The binder covered a largely nonpolar surface of a putative thioesterase domain-containing protein from Gammaproteobacteria. At its center lay a helical face bearing tryptophan, methionine, leucine and alanine side chains, with glutamine and arginine toward one end, and neighboring strands and loops formed the rim.

Target sequence: MRQDMPALQGIGVDCLHLSQDHVRLAAPLARNQNDKQTAFAGSLTALGMLCGWALTQRTAAGVDAAAQCAIFDVQTRFRQPVRGDLMAEVRCEHPAIARLRADLQSGRKARWTLDIQVGSNDCPDAVQLRAAYAAWLPDRS

The binder was a nanobody (VHH) with the starting sequence: QLQLVESGGGLVQAGGSMRLSCAASRNILTYLNGWHRQAPGKQRELVAKILITFPAYADSVKGRFTISRDNTKNTVYLQMNSLKVEDTAVYYCAAQNHSTGRRYWGQGTQVTVSS

Predicted complex (target, then binder):
Amino acid sequence: MRQDMPALQGIGVDCLHLSQDHVRLAAPLARNQNDKQTAFAGSLTALGMLCGWALTQRTAAGVDAAAQCAIFDVQTRFRQPVRGDLMAEVRCEHPAIARLRADLQSGRKARWTLDIQVGSNDCPDAVQLRAAYAAWLPDRS
Amino acid sequence: QLQLVESGGGLVQAGGSMRLSCAASRNILTYLNGWHRQAPGKQRELVAKILITFPAYADSVKGRFTISRDNTKNTVYLQMNSLKVEDTAVYYCAAQNHSTGRRYWGQGTQVTVSS
Repeated sequence: MRQDMPALQGIGVDCLHLSQDHVRLAAPLARNQNDKQTAFAGSLTALGMLCGWALTQRTAAGVDAAAQCAIFDVQTRFRQPVRGDLMAEVRCEHPAIARLRADLQSGRKARWTLDIQVGSNDCPDAVQLRAAYAAWLPDRS
Repeated sequence: QLQLVESGGGLVQAGGSMRLSCAASRNILTYLNGWHRQAPGKQRELVAKILITFPAYADSVKGRFTISRDNTKNTVYLQMNSLKVEDTAVYYCAAQNHSTGRRYWGQGTQVTVSS
């Protein structure tokens, strides 16, 4: 028996904040909800992963625009349903940023793990996402 | 699935300006969008990239080139000013998916800067 659920659709991402140590993204519930009017787990996870990726890309590009980034581990804990517009937020302390930059400047592959909160205004940490990212400078030959 | 089509290339005199466009077949807001170029006999190199609202540029083009994006038209632009003969290359539009890392490329558009 096929369930009549909307397929995952374009997320509709809006950037509320993007700086050296802080990223906050939003997306509308209406485009990201299941038939019970709660947000899709996939949309929540994707928004969180994008949030951490944006901070990583910005940090790495500050060292060298050609830097490449990839996510290589994600752990997601769904604590509560999300019944409002989706929000994802990550902050990073300056020593961790400095460490990532220093590793890149030395020519090594840099790595960090970010704790990303995903949820809604009423429950901003309804989903806790811990994501590991790598950044590196591409070889030239 | 995602298709990118570049336009706007051609012949221009050194010191001139040119704008390239990259039309995407679907929404690209969550992608890392970029322009790369390849001169004859050289490897493809990054020119500019933009993620959400944050751009980054190769040192060779800083201050002369500007990347921008119109999300309502699914289009990425590269404004190139103060062009040099060294900017002569095939320019490729790129989009990279943040979740999978998969990168999509357009077919390229030739830019030729004459002295």

All structures and binding effects described here were inferred by computation, and none was observed experimentally. Residues are numbered sequentially along each chain rather than by an antibody scheme. Each variant was built from, and compared with, the working design, meaning the best design up to that point.

## Gln96 to Leu

Changing Gln96 to Leu in the binder's CDR3 loop had a strongly negative predicted effect. Gln96 had packed against target Trp53, and the variant could not be placed on the target with confidence. Leucine is similar in size but branched and nonpolar, so the shape or polar amide of glutamine may have mattered beside the tryptophan ring. The starting design remained the working design.

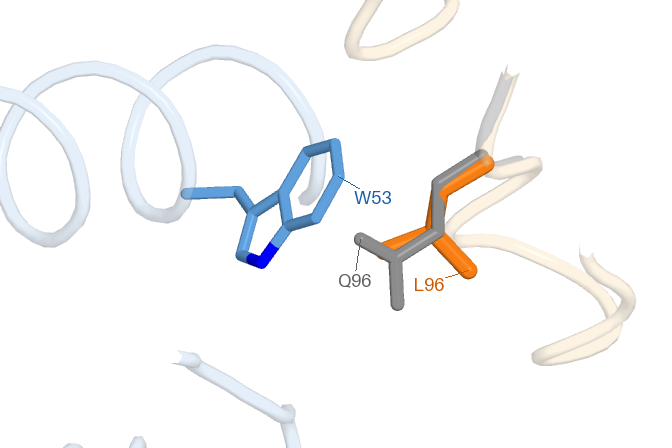
Gln96 to Leu is overlaid on the earlier design's pose, with the old side chain in gray, the new one in orange and target Trp53 in blue. Throughout, dashed lines are the polar contacts of just the one model drawn; the description keeps to bonds found in a majority of the models.

## Tyr57 to Met

The CDR2 substitution Tyr57 to Met was computed to be about neutral. Both side chains only grazed target Ala65, which suggested that this position contributed little. Elsewhere, binder Ile52 gained packing against target Leu50, while binder Ala56 lost its contact with target Ala65. The substitution was not kept.

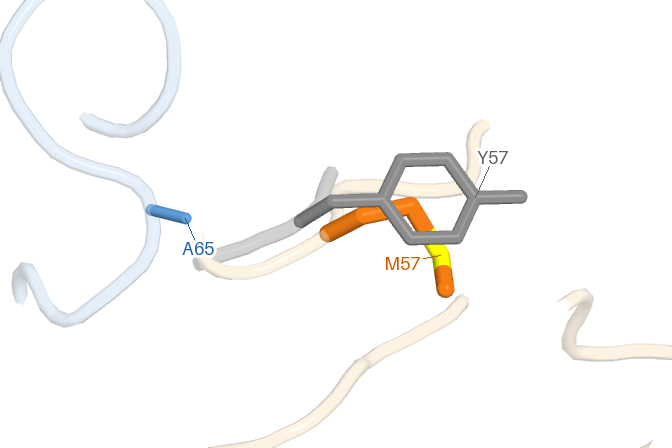
Tyr57 to Met is shown beside target Ala65.

## Ile52 to Leu

With Ile52 changed to Leu in CDR2, the variant was expected to be a stronger binder, and it became the working design. Both residues packed against Cys15, Leu18 and Leu25, a hydrophobic patch on the target's strands, so the contacts alone did not explain the gain. Moving the side-chain branch one carbon farther from the backbone may have allowed a more comfortable fit.

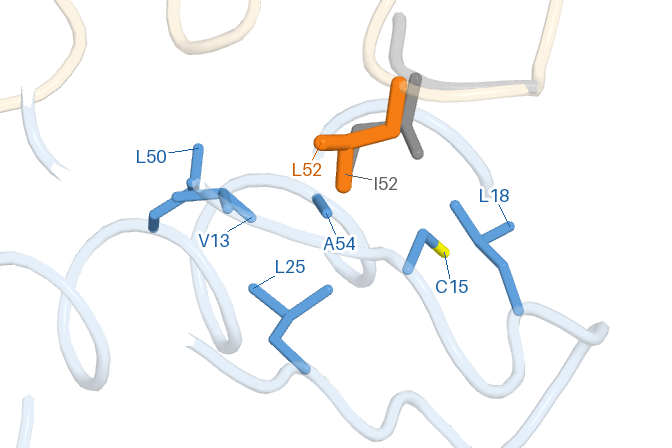
Ile52 to Leu is shown among target Val13, Cys15, Leu18, Leu25, Leu50 and Ala54.

## Phe54 to Leu

The predicted effect of Phe54 to Leu, also in CDR2, was negative. Phenylalanine had lain against target Leu18, Arg58 and Ala61, whereas leucine no longer reached Ala61. The larger, flat ring probably spanned the gap between strand and helix more completely, and Phe54 was retained.

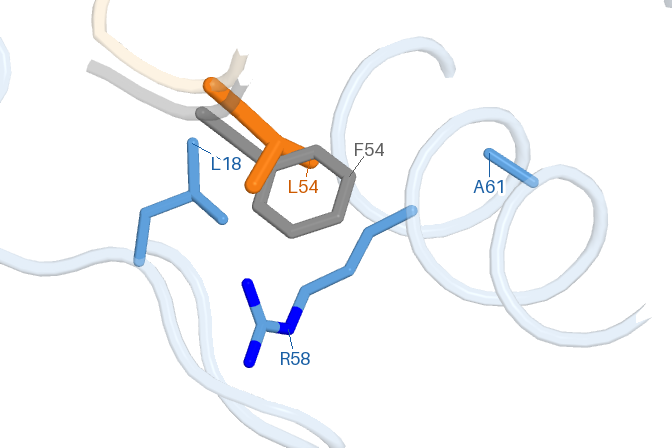
Phe54 to Leu is shown with target Leu18, Arg58 and Ala61.

## Ala56 to Leu

Ala56 to Leu in CDR2 was computed to be highly unfavorable and was set aside. Alanine had rested on the target loop residue Ala65, while leucine met the helix at Ala61 instead. Binder Leu32 gained contact with target Gln57, and binder Leu51 with target Leu18 and Arg58. However, binder Leu52 lost target Leu18, binder Gln96 lost target Trp53, and binder His98 lost its hydrogen bond to the backbone of target Ala46. The added bulk appeared to disturb the fit well beyond its own site.

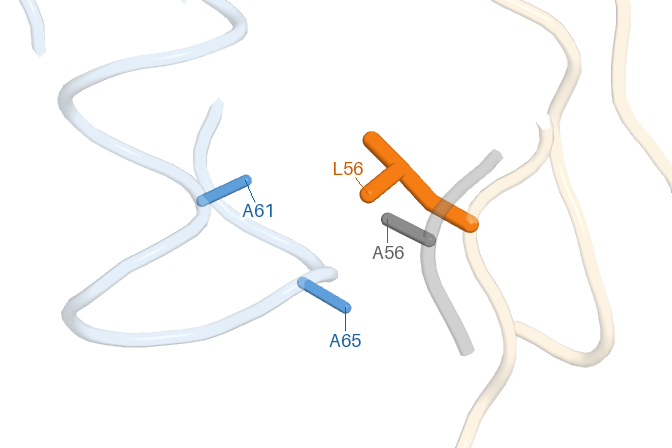
Ala56 to Leu is shown near target Ala61 and Ala65.

## Leu51 to Ala

Shortening Leu51 to Ala in CDR2 gave a variant expected to be a much weaker binder. Leucine had packed on the central target helix at Trp53, Ala54 and Gln57. The variant adopted a different pose, in which alanine touched target Cys15. A methyl group was probably too small to hold CDR2 against the helix, and the working design kept Leu51.

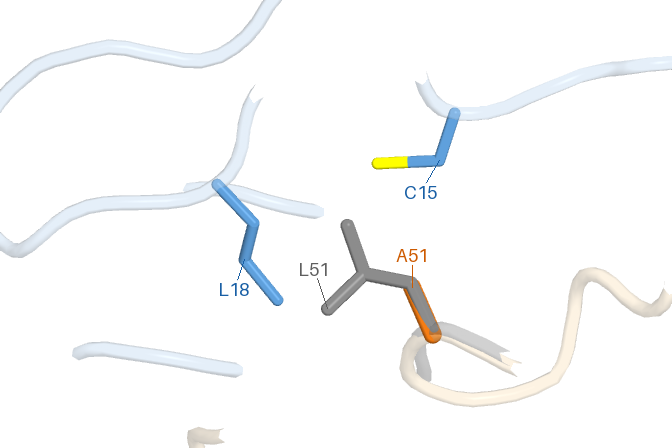
Leu51 to Ala is shown near target Cys15 and Leu18, with the earlier binder overlaid on the new pose.

## Leu32 to Phe

In CDR1, Leu32 to Phe had a large negative predicted effect and was not adopted. Leucine had been among the binder side chains surrounding target Trp53, and no reliable binding pose emerged for the variant. A rigid aromatic ring may have been too bulky for this space, although the uncertain structure could not confirm a clash.

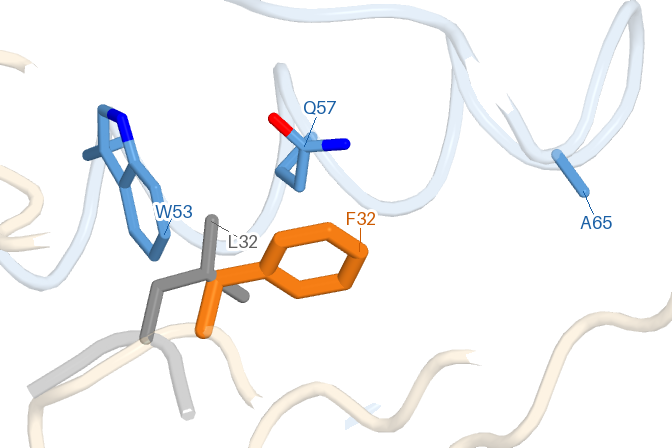
Leu32 to Phe is shown with target Trp53, Gln57 and Ala65.

## Positions 49, 51, 54 and 97

Lys49 to Tyr, Leu51 to Phe and Phe54 to Asp in CDR2, together with Asn97 to Leu in CDR3, were computed to be highly unfavorable. Lys49 had hydrogen-bonded to target Gln57 and to the backbone of target Ala65 and Ala67. Tyrosine kept the Gln57 bond and packed on Ala65, but lost the backbone bonds. Binder Phe51 added target Leu50 to the contacts leucine had made. Binder Asp54 stayed against target Leu18 and formed a salt bridge with Arg58 but lost Ala61, while binder Leu97 gave up a marginal contact with target Trp53.

The pose also shifted. Binder Arg26 gained a hydrogen bond to target Gln9, and binder Leu32 reached target Gln57, but binder Leu52, Gln96 and His98 lost their packing on target Leu25, packing on Trp53 and hydrogen bond to Ala46, respectively. The outcome could not be assigned to any one substitution, and none was kept.

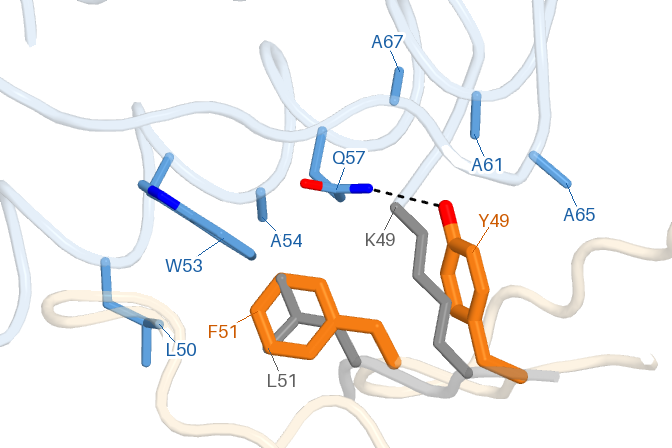
Leu51 to Phe and Lys49 to Tyr are shown with target residues including Leu50, Trp53, Gln57, Ala65 and Ala67.

## His98 to Leu

The CDR3 variant His98 to Leu was expected to bind much more weakly. Histidine had hydrogen-bonded to the backbone of target Ala46 and packed against Ala46, Met49, Leu50 and Trp53. With leucine, the complex could not be modelled confidently. Hydrophobicity alone seemed insufficient here, perhaps because a branched side chain could not pack like a flat ring. His98 stayed in place.

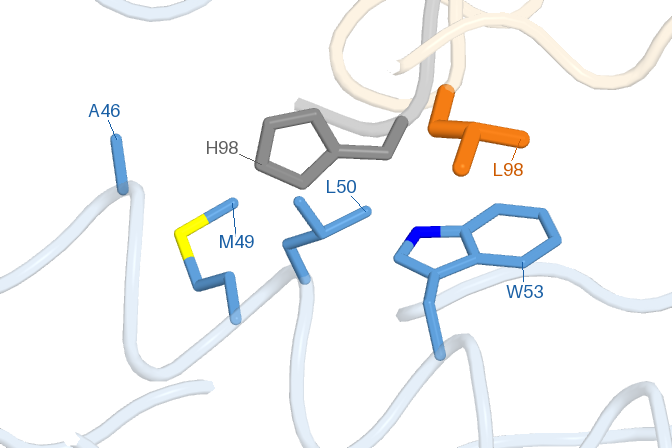
His98 to Leu is shown with target Ala46, Met49, Leu50 and Trp53.

## Arg26 to Trp

Arg26 to Trp in CDR1 left predicted binding essentially unchanged. Arginine had brushed target Leu8, and tryptophan packed against the adjacent Gln9. This contact with a polar residue on the rim probably buried too little nonpolar surface to matter, and the substitution was not carried forward.

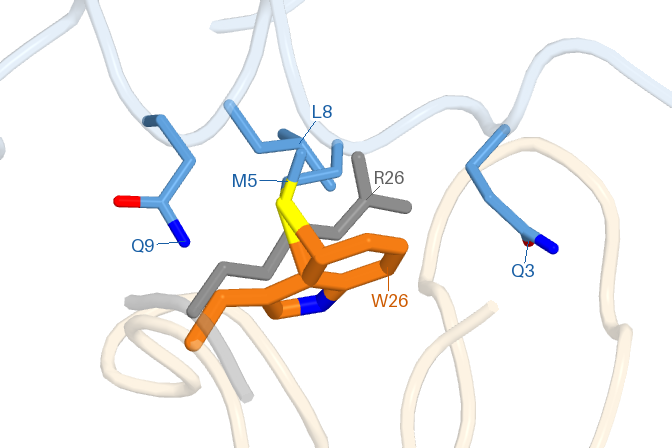
Arg26 to Trp is shown near target Gln3, Met5, Leu8 and Gln9.

## Leu29 to Ser

The predicted effect of Leu29 to Ser in CDR1 was positive, and this variant became the working design. Leucine had packed on target Val13, whereas serine made no consistent contact with the target, so the contacts did not account for the improvement. A small polar residue may have suited the conformation or solvent exposure of the binder loop better.

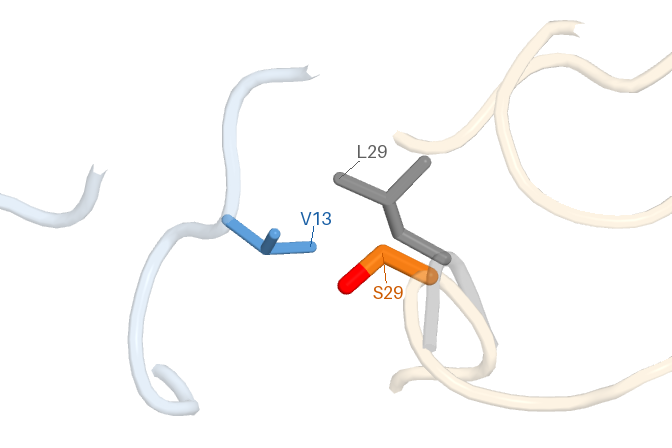
Leu29 to Ser is shown beside target Val13.

## His98 to Trp

Enlarging His98 to Trp was computed to be very unfavorable, and histidine was retained. Tryptophan still packed on target Met49, Leu50 and Trp53 and extended to Leu8, but lacked the hydrogen bond to the Ala46 backbone. Binder Thr30 also lost contact with target Ile11, as did binder Gln96 with target Trp53. These losses suggested that the double ring crowded its neighbors.

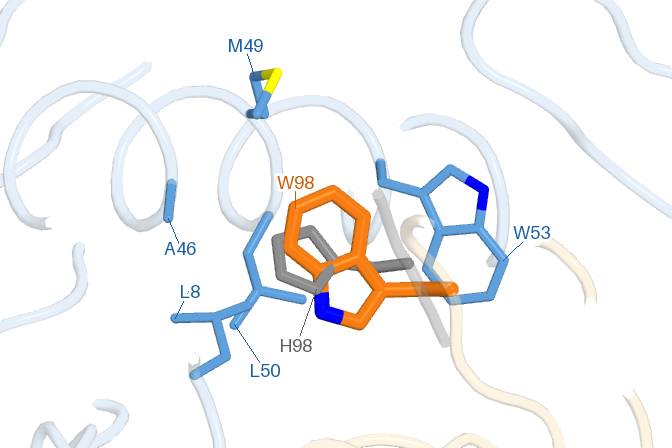
His98 to Trp is shown among target Leu8, Ala46, Met49, Leu50 and Trp53.

## Thr30 to Trp

A weaker binder was expected from Thr30 to Trp in CDR1. Threonine had fitted against target Ile11, Val13 and Leu50, where a loop meets the helix. Tryptophan kept Val13 and Leu50 but lost Ile11, and a new hydrogen bond from binder His98 to the backbone of target Leu50 did not compensate. A compact side chain appeared to suit this junction better, and Thr30 was kept.

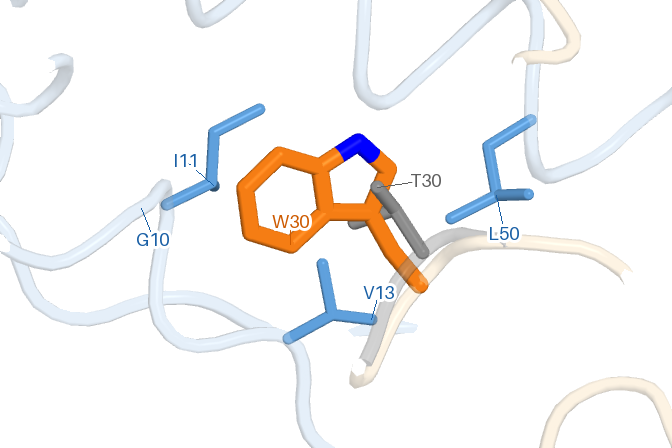
Thr30 to Trp is shown with target Gly10, Ile11, Val13 and Leu50.

## Leu51 to Pro

Leu51 to Pro had a strongly negative predicted effect and was discarded. Leucine had packed on target Trp53, Ala54 and Gln57, and the variant yielded no dependable pose. Like alanine, proline lacks the reach of leucine, and its constrained backbone may also have distorted CDR2.

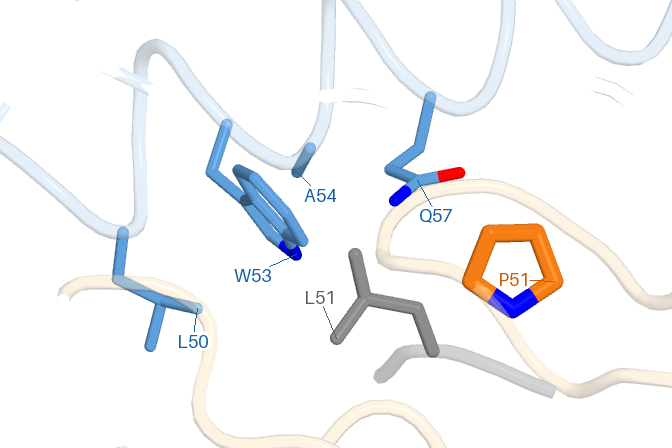
Leu51 to Pro is overlaid on the earlier design's pose, with target Leu50, Trp53, Ala54 and Gln57.

## Positions 55, 97, 99 and 103

Pro55 to Ile in CDR2, together with Asn97 to Asp, Ser99 to Ile and Arg103 to Phe in CDR3, was computed to be favorable, and all four entered the working design. Binder Ser99 had only skimmed target Met49 and Ile71, whereas isoleucine packed against Met49, pairing two nonpolar side chains. Binder Asp97 gained a slight contact with target Trp53. Position 55 had no persistent target contact before or after, and Phe103 lost the faint contact that arginine had made with target Gln68. The Ile99 packing was a plausible contributor, but no variant separated it from possible effects of the others on loop shape or charge.

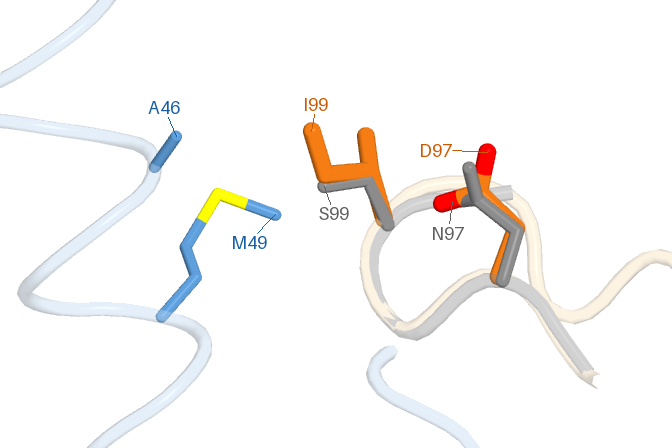
Ser99 to Ile and Asn97 to Asp are shown with target Ala46 and Met49.

## His98 to Phe

The predicted effect of His98 to Phe was roughly neutral, so histidine remained. Phenylalanine preserved the packing on target Met49, Leu50 and Trp53 and lay against Ala46 without hydrogen-bonding to it. Binder Leu52 lost its contact with target Val13. Taken with the leucine and tryptophan variants, which were built on earlier working designs, this result suggested that a single flat ring mattered more at position 98 than the hydrogen bond did.

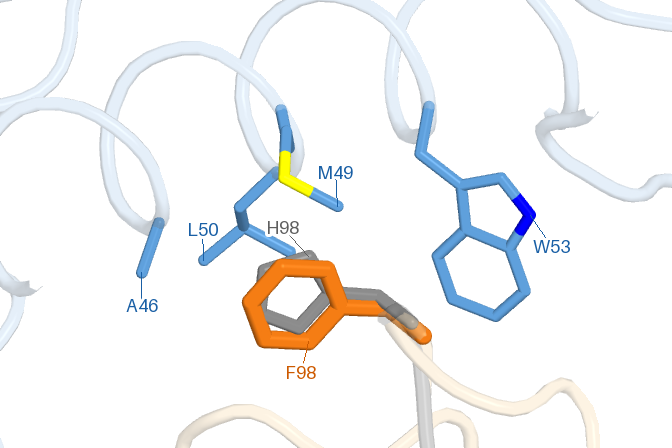
His98 to Phe is shown with target Ala46, Met49, Leu50 and Trp53.

## Positions 27, 32, 53 and 96

A variant combining Asn27 to Ser and Leu32 to Ser in CDR1, Thr53 to Leu in CDR2 and Gln96 to Leu in CDR3 was expected to be a far weaker binder. In the working design, Asn27 had lightly touched target Gly10, Leu32 had packed on target Trp53 and Gln57, Thr53 on target Cys15, and Gln96 on target Trp53. The variant had no trustworthy pose and was not kept. Gln96 to Leu had been highly unfavorable alone and may have sufficed here, leaving the effects of the other substitutions unresolved.

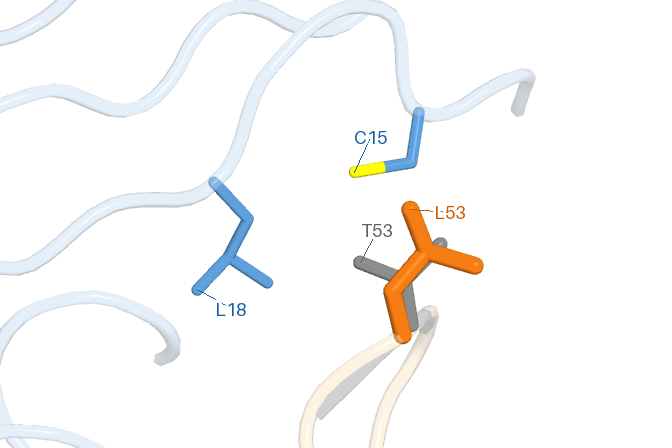
Thr53 to Leu is overlaid on the earlier design's pose, beside target Cys15 and Leu18.

## Positions 27, 29, 51 and 52

Asn27 to Leu and Ser29 to Lys in CDR1, with Leu51 to Ile and Leu52 to Ile in CDR2, had a negative predicted effect and were not adopted. In place of marginal contacts, binder Leu27 packed on target Gln9, and binder Lys29 hydrogen-bonded to the backbone of target Val13. However, binder Ile51 kept target Trp53 while losing Ala54 and Gln57, and binder Ile52 lost target Val13. Poorer central packing may have outweighed the gains at the rim, consistent with the earlier preference for leucine at position 52, although this variant did not isolate the cause.

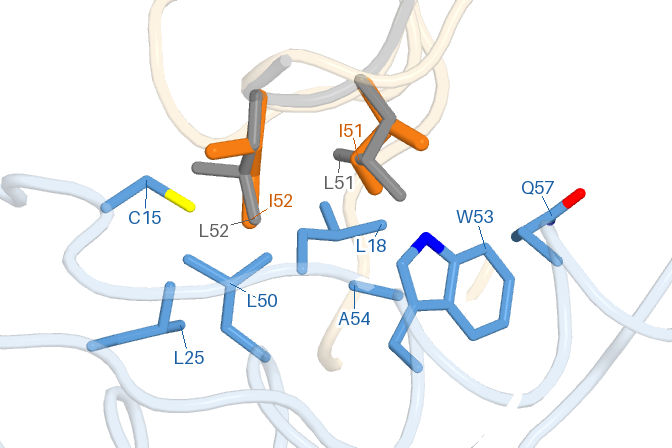
Leu52 to Ile and Leu51 to Ile are shown with target Cys15, Leu18, Leu25, Leu50, Trp53, Ala54 and Gln57.

## The final design and the target's preferences

The best design overall carried Leu29 to Ser, Ile52 to Leu, Pro55 to Ile, Asn97 to Asp, Ser99 to Ile and Arg103 to Phe. It was expected to be a much stronger binder than the starting design, and its interface was modelled with confidence.

Final sequence: QLQLVESGGGLVQAGGSMRLSCAASRNISTYLNGWHRQAPGKQRELVAKILLTFIAYADSVKGRFTISRDNTKNTVYLQMNSLKVEDTAVYYCAAQDHITGRFYWGQGTQVTVSS

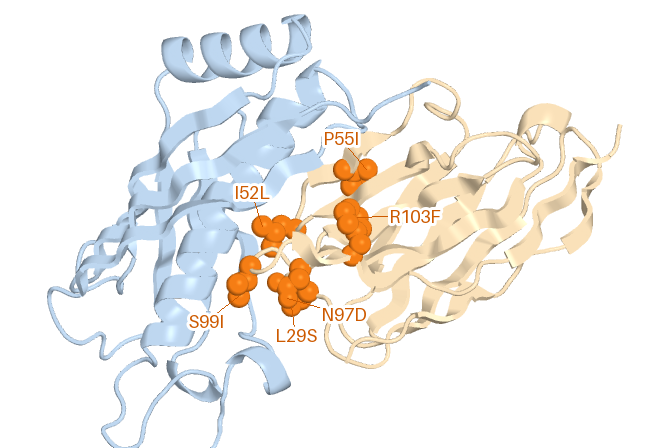
The whole final complex is shown with the target in pale blue, the binder in pale orange and the side chains that differ from the start as orange spheres.

The predictions favored a binder that surrounded target Trp53 with closely fitted side chains: leucine at positions 32 and 51, glutamine at 96, and a single aromatic ring, histidine or phenylalanine, at 98. On the target's hydrophobic strands they preferred leucine to isoleucine at binder position 52, with phenylalanine at 54 reaching across to the helix. Binder Lys49 supplied hydrogen bonds to target Gln57 and the nearby loop backbone, and binder Ile99 covered target Met49, although neither position was tested alone.

Around this core, the predictions favored small binder residues, namely serine at 29, threonine at 30 and alanine at 56, and were indifferent to the substitutions tried at 26 and 57. They argued against bulky replacements at 30, 32 and 56, alanine or proline at 51, leucine at 96 or 98, and tryptophan at 98. On this largely nonpolar surface, computed binding appeared to depend more on side-chain shape than on added size or hydrophobicity.